Engineer: Which surface of the target does this binder cover? The target is the RNA-binding protein Hfq from Hyphomicrobiales: MAERSQHLQDVFLNTVRKQKISLTIFLVNGVKLTGIVTSFDNFCVLLRRDGHAQLVYKHAISTIMPGQPVQMFEGESSE

The starting design is an 88-residue minibinder: SEAARQRGTRKNALFLFLQVVNAVEKGVPAEIARMAADAFLSAVKRLNGESREKLRREKRDYAAELKRLVDEKGNEEYRKIYEEVANI

Backbone model:
Amino acid sequence: MAERSQHLQDVFLNTVRKQKISLTIFLVNGVKLTGIVTSFDNFCVLLRRDGHAQLVYKHAISTIMPGQPVQMFEGESSE
Amino acid sequence: SEAARQRGTRKNALFLFLQVVNAVEKGVPAEIARMAADAFLSAVKRLNGESREKLRREKRDYAAELKRLVDEKGNEEYRKIYEEVANI
């Protein structure tokens, strides 16, 4: 399944990575993952929790939700 | 600035709307789609009227796609979600 807005997703992932905002990621098989994004590329997101890293393939993701309100800005400080 | 805060929140709301669309398209349990929808609605509550109007325009095509997906799936819970988020 193709991403509907790759640019918007990239901005979101960069924002939460830089601000270390915890995410809840639901996979298509119903699995729930929680953690902080440490890196990502076009295909994968690296999620860290409790000192362990987990590689998550984007095509397996159903839903990504932040644990707190997010201000999606490229290169700006939070306001 | 408040304007920058509104833009940032509006972009986040749009992202969350797309999470609802993705969830319905992939056919995941409706409670997961509901969580994405509730997050979207919460973000919208933080937007002023001007920002809500911009968001409505930005998500118009995605809302139409969501309607088609909900109609195809035939799931009543997805339909309730669509009705709550589509005209915001």
């Amino acid at each position: 399944m193709a991403e509907r807005s790759q640019h918007l997703q990239d901005v979101f992932l960069n924002t939460v990575r830089k601000q270390k905002i915890s995410l809840t990621i639901f996979l298509v098989n119903g699995v729930k993952l929680t953690g902080i994004v440490t890196s990502f590329d076009n295909f994968c997101v690296l999620l860290r929790r409790d000192g362990h890293a987990q590689l998550v393939y984007k095509h397996a993701i159903s839903t990504i939700m932040p644990g707190q309100p997010v201000q999606m800005f490229e290169g700006e400080s939070s306001e | 600035s408040e304007a920058a805060r509104q833009r940032g929140t509006r972009k986040n709301a749009l992202f969350l709307f797309l999470q609802v669309v993705n969830a319905v398209e992939k056919g995941v349990p409706a409670e997961i789609a509901r969580m994405a929808a509730d997050a979207f609605l919460s973000a919208v509550k933080r937007l002023n009227g001007e920002s809500r109007e911009k968001l409505r325009r930005e998500k118009r095509d995605y809302a139409a796609e969501l309607k088609r997906l909900v109609d195809e799936k035939g799931n009543e819970e997805y339909r309730k979600i669509y009705e709550e988020v589509a005209n915001i």

Analyst: It covers Hfq's helix around R4, L8 and F12, the strands carrying F26, T63 and I64, and the loop from P69 to M72, mostly with its own first helix. All structures and binding effects here are computed predictions, not measurements.

Engineer: Take the binder swap M35→I, in the second helix, where methionine rests against Hfq's F26.

Analyst: That brings a large predicted loss. Isoleucine keeps that contact and reaches Hfq's M65, but other binder residues lose contacts with the target loop. Branching near the backbone may shift how the helix sits.

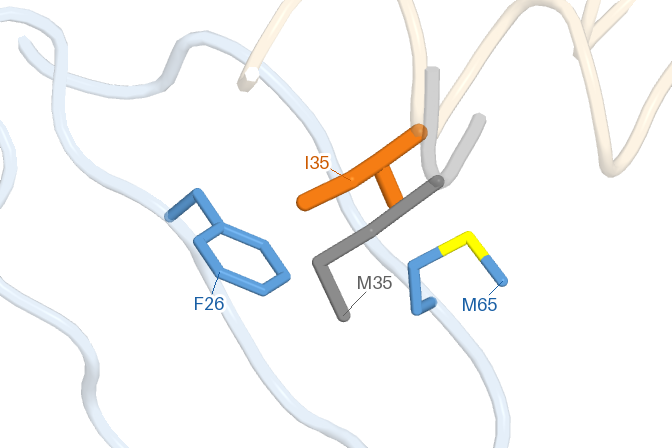
M35→I beside Hfq's F26 and M65, with the old side chain gray, the new one orange and target residues blue. These views use one predicted model apiece and draw its polar contacts as dashes; the discussion ignores those that don't recur across predictions.

Engineer: What about A4→Y, R5→N and A23→Y together? The first two positions graze Hfq's Q71, the third its S62 and T63.

Analyst: The predicted loss is large, and no reliable bound arrangement emerges. A tyrosine might crowd the interface, but no swap can be blamed individually.

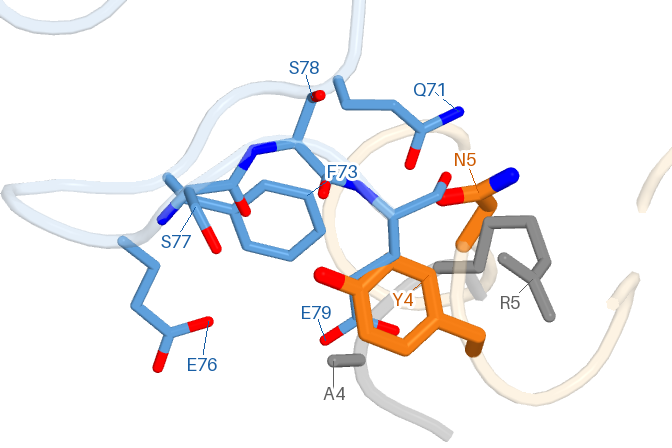
R5→N and A4→Y, overlaid on the earlier pose, with Hfq's Q71, F73 and E76 to E79.

Engineer: And S1→N, N12→V and E25→G? Binder S1 has no lasting contact, N12 meets Hfq's V70 and M72, and E25 forms a salt bridge with its R4.

Analyst: This variant is a predicted loss. Valine adds contact with Hfq's Q71, but glycine gives up the salt bridge, and binder T9 loses its hydrogen bond to Q71. Either missing interaction could contribute.

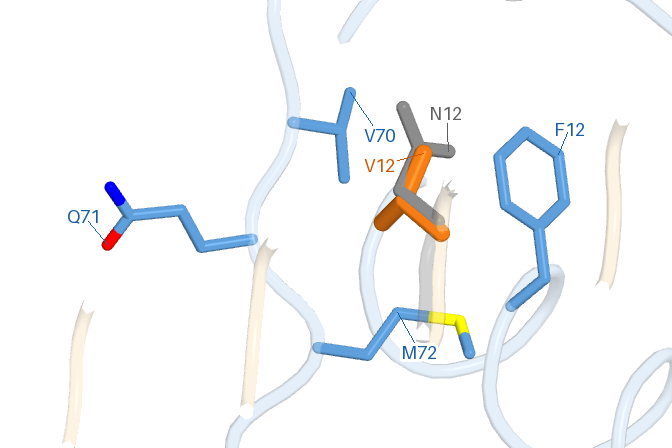
N12→V with Hfq's F12, V70, Q71 and M72.

Engineer: Binder A39, in the second helix, just brushes Hfq's M65. How does A39→I do?

Analyst: It gives a large predicted loss. Isoleucine settles against that methionine, yet binder T9's hydrogen bond and E25's salt bridge disappear. The added bulk probably nudges the binder out of position.

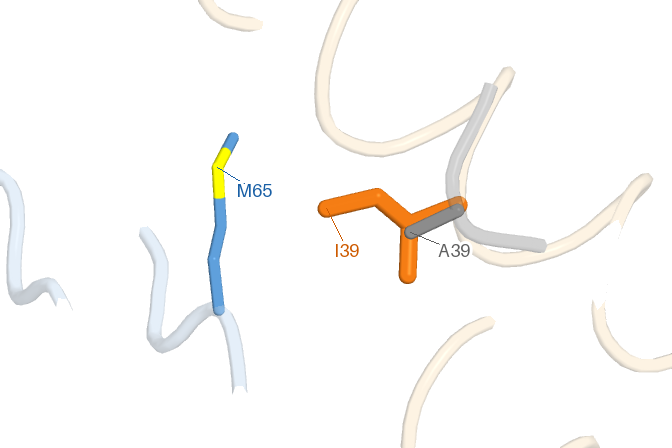
A39→I beside Hfq's M65.

Engineer: What happens with V21→W, where the first helix lies against Hfq's R4?

Analyst: A large loss is predicted. Tryptophan finds no stable partner, and binder E25 and E65 both lose their salt bridges to that arginine. The ring may be too big for this spot.

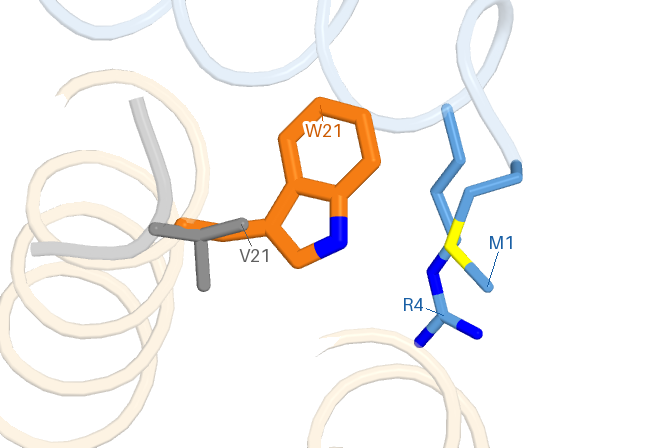
V21→W with Hfq's M1 and R4.

Engineer: Consider R5→N, V21→A and A36→M. Besides the valine's contact with Hfq's R4, binder R5 skims the target's Q71, and A36 its T63 and M65.

Analyst: Together they produce a large predicted loss. The binder's placement becomes uncertain, so contacts cannot explain it.

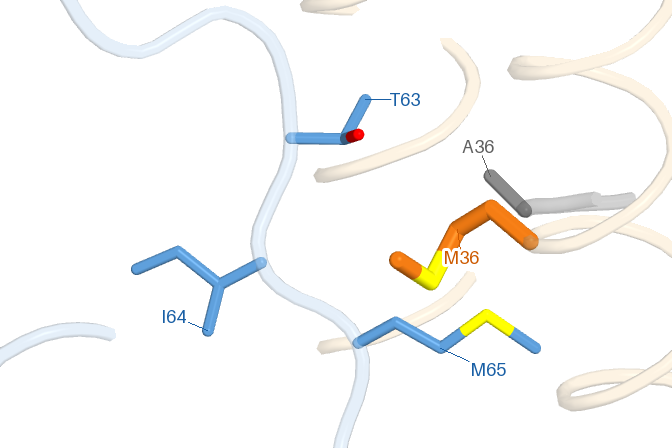
A36→M with Hfq's T63, I64 and M65.

Engineer: How about A4→S, L14→K and E25→L in the first helix? The old residues respectively graze Hfq's Q71, lean on its L8 and pair with its R4.

Analyst: The result is a large predicted loss, with no dependable pose. Putting a charge beside Hfq's nonpolar L8 could be costly, as could removing the salt bridge, but the effects aren't separated.

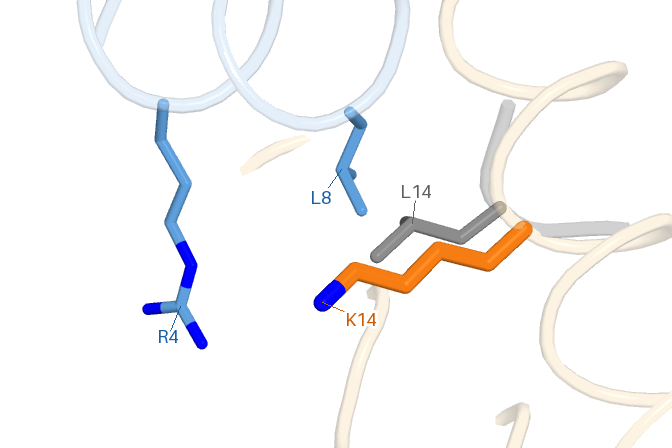
L14→K with Hfq's R4 and L8.

Engineer: And R5→K alone, where arginine lightly touches Hfq's Q71?

Analyst: Predicted binding is essentially unchanged. Lysine keeps the charge and the faint contact, which likely explains it. The starting design remains the best so far.

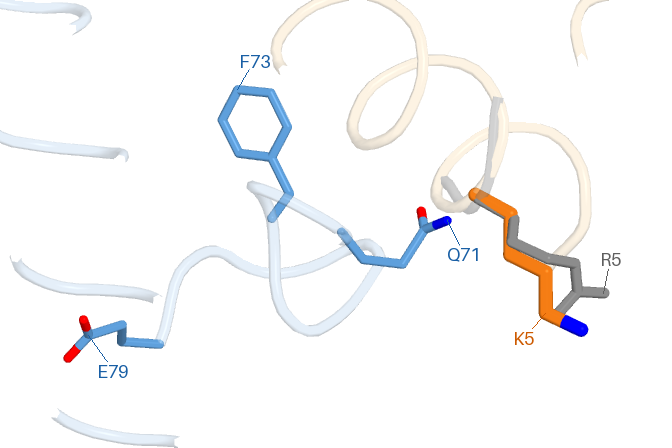
R5→K with Hfq's Q71, F73 and E79.

Engineer: Binder F15 sits among Hfq's L8, Q9, F12 and M72. What does F15→L do?

Analyst: It leads to a predicted loss. Leucine holds the target helix but misses M72, and binder G8 loses its backbone hydrogen bond to that residue. The ring seems to bridge Hfq's helix and loop.

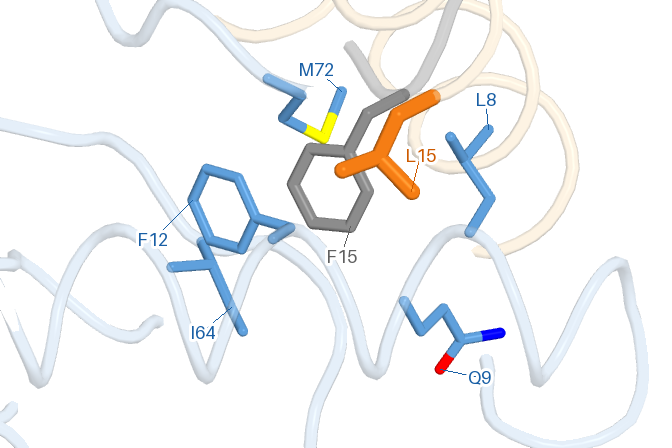
F15→L with Hfq's L8, Q9, F12, I64 and M72.

Engineer: What of E2→V, Q19→K and E65→I? Binder E2 has no regular partner, Q19 hydrogen-bonds to Hfq's I64 backbone, and E65 forms a salt bridge with its R4.

Analyst: They come out as a large predicted loss, without a trustworthy pose. Lysine may be a poor substitute for an amide against the target backbone, though the other swaps could matter too.

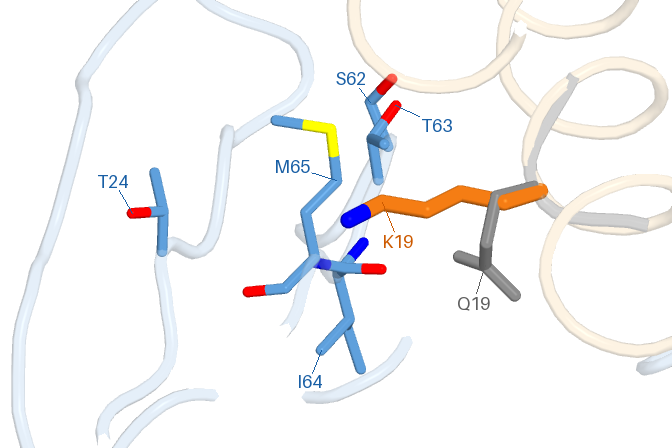
Q19→K, overlaid on the earlier pose, with Hfq's T24 and S62 to M65.

Engineer: Suppose the only swap is Q19→N, shortening the side chain that bonds to Hfq's I64 backbone.

Analyst: That is a predicted gain, and it becomes the best design so far. Asparagine keeps the hydrogen bond and also lies against Hfq's T63. The shorter amide apparently fits this strand more snugly.

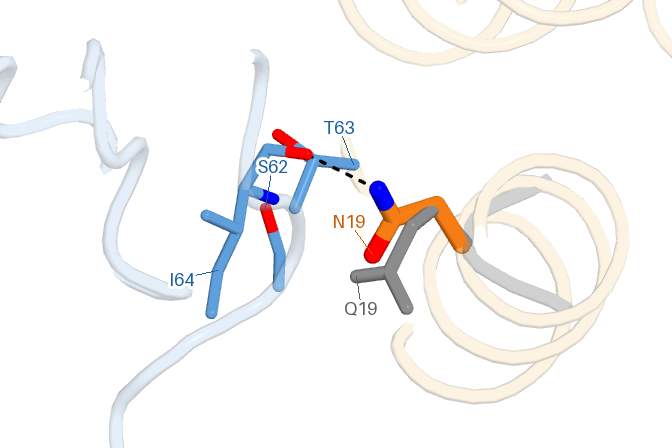
Q19→N with Hfq's S62, T63 and I64.

Engineer: Building on that, what about R7→H, V28→T and Y62→T? Binder R7 has no persistent contact, its loop residue V28 brushes Hfq's S62, and its third-helix Y62 rests on Hfq's R4.

Analyst: The combination shows a predicted loss and is dropped. Binder T28 hydrogen-bonds to Hfq's S62, but H7 and T62 have no steady partners. Losing the aromatic contact may outweigh the new bond.

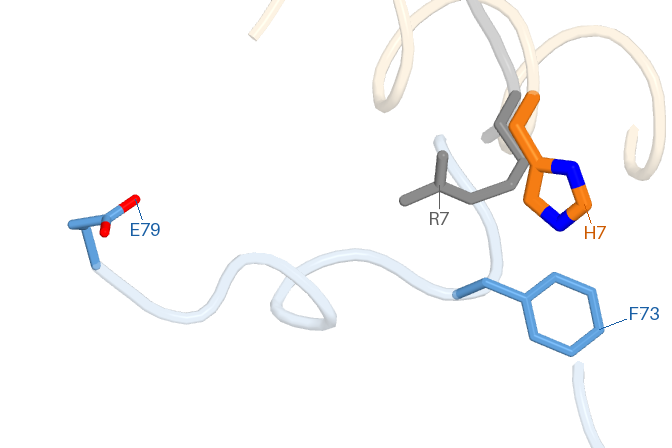
R7→H with Hfq's F73 and E79.

Engineer: How does N12→Y fare, where asparagine meets Hfq's V70 and M72?

Analyst: It yields a predicted gain and is carried forward. Tyrosine retains both contacts and adds Hfq's F12, P66 and P69. Its ring plausibly fills a nonpolar hollow between helix and loop that asparagine and valine cannot span.

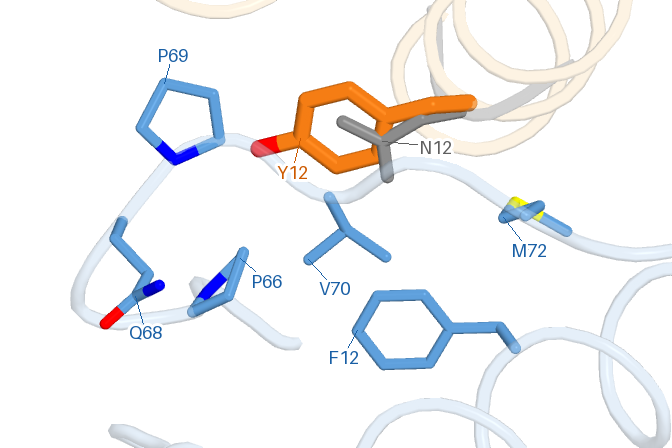
N12→Y with Hfq's F12, P66, Q68, P69, V70 and M72.

Engineer: And G8→A, V21→P and E65→A? Binder G8 shares a backbone hydrogen bond with Hfq's M72, while V21 and E65 both engage its R4.

Analyst: Predicted binding stays about level, so these aren't kept. Binder A8 preserves the bond and nestles against Hfq's Q71, M72 and F73, while the other two positions let go of R4. The effects may cancel.

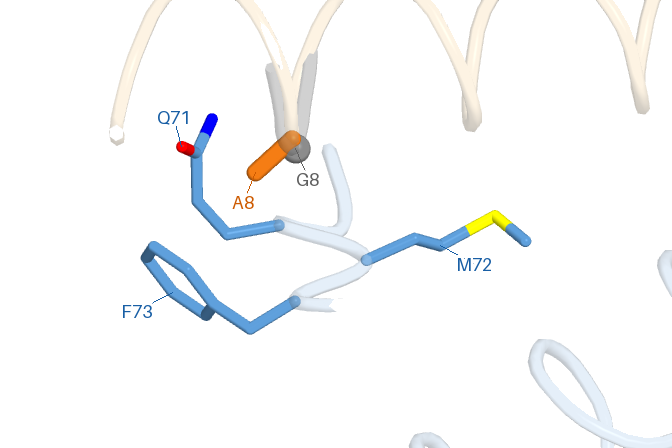
G8→A with Hfq's Q71, M72 and F73.

Engineer: Take K11→L, A33→P and Y62→F. Binder K11 touches Hfq's L8, M72 and E74, A33 has no consistent contact, and Y62 now hydrogen-bonds to Hfq's R4 backbone.

Analyst: A predicted gain follows, and all three are kept. Leucine has the lysine's partners, proline stays off the interface, and phenylalanine lies against Hfq's M1 and R4. Less polar side chains may suit these patches, but no single swap can take the credit.

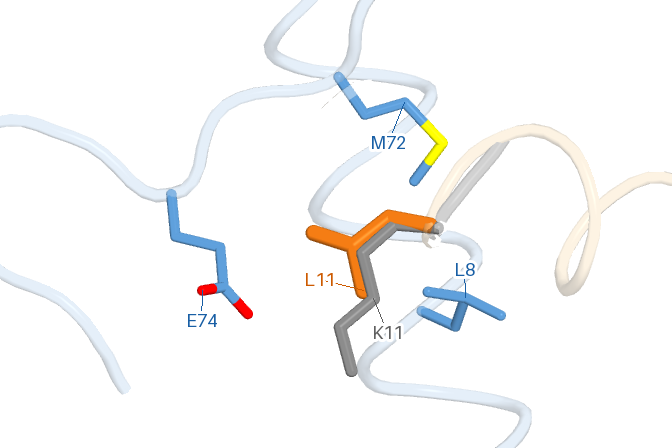
K11→L with Hfq's L8, M72 and E74.

Engineer: Binder M35 now contacts both F26 and M65 of Hfq. What about M35→L?

Analyst: The prediction hardly moves, so methionine stays. Leucine keeps both contacts. Isoleucine's earlier predicted loss therefore probably reflects its shape, although the surrounding design differed.

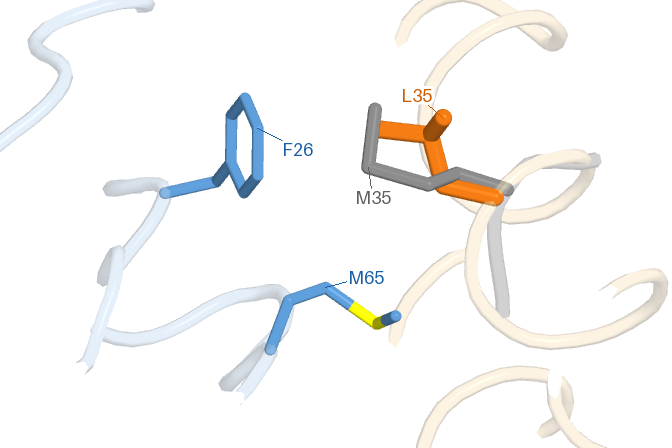
M35→L beside Hfq's F26 and M65.

Engineer: And A4→Q, where alanine grazes Hfq's Q71?

Analyst: It is neutral in the prediction and isn't adopted. Glutamine makes the same marginal contact, suggesting it adds little at this edge.

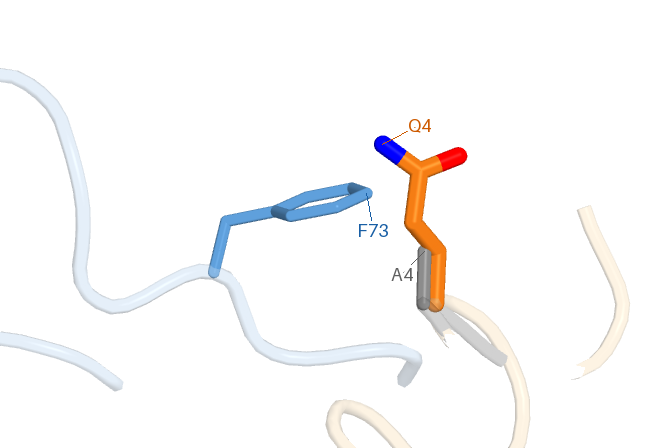
A4→Q with Hfq's F73.

Engineer: Which design is best overall?

Analyst: The one carrying Q19→N, N12→Y, K11→L, A33→P and Y62→F, a large predicted gain over the start with a confidently modelled interface: SEAARQRGTRLYALFLFLNVVNAVEKGVPAEIPRMAADAFLSAVKRLNGESREKLRREKRDFAAELKRLVDEKGNEEYRKIYEEVANI

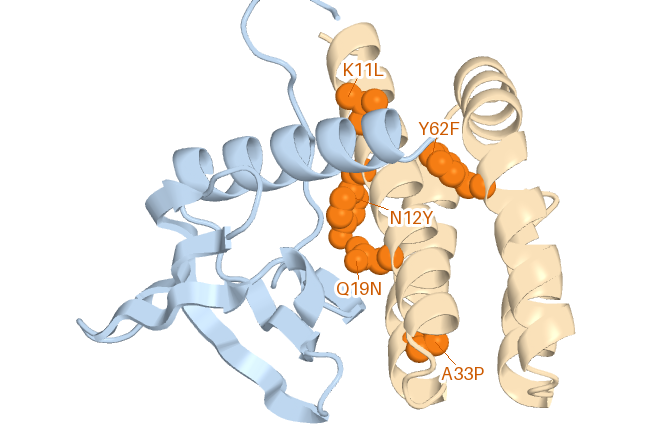
The final complex, with Hfq pale blue, the binder pale orange and side chains changed from the start as orange spheres.

Engineer: So what does this target want from a binder?

Analyst: The predictions favor a first helix with aromatic rings at 12 and 15, bridging Hfq's helix and loop, leucines at 11 and 14 beside Hfq's L8, and a short amide at 19 bonding to its I64 backbone. Binder G8 and T9 add hydrogen bonds to the target loop. From the other helices, I32 and methionine or leucine at 35 cover Hfq's F26, while a ring at 62 meets its M1 and R4.

They disfavor isoleucine at binder positions 35 or 39, tryptophan at 21 and leucine at 15. Lysine at 14 or 19 is suspect too, though seen only alongside other swaps. Added bulk looks useful where it fills an open space and leaves neighboring contacts intact.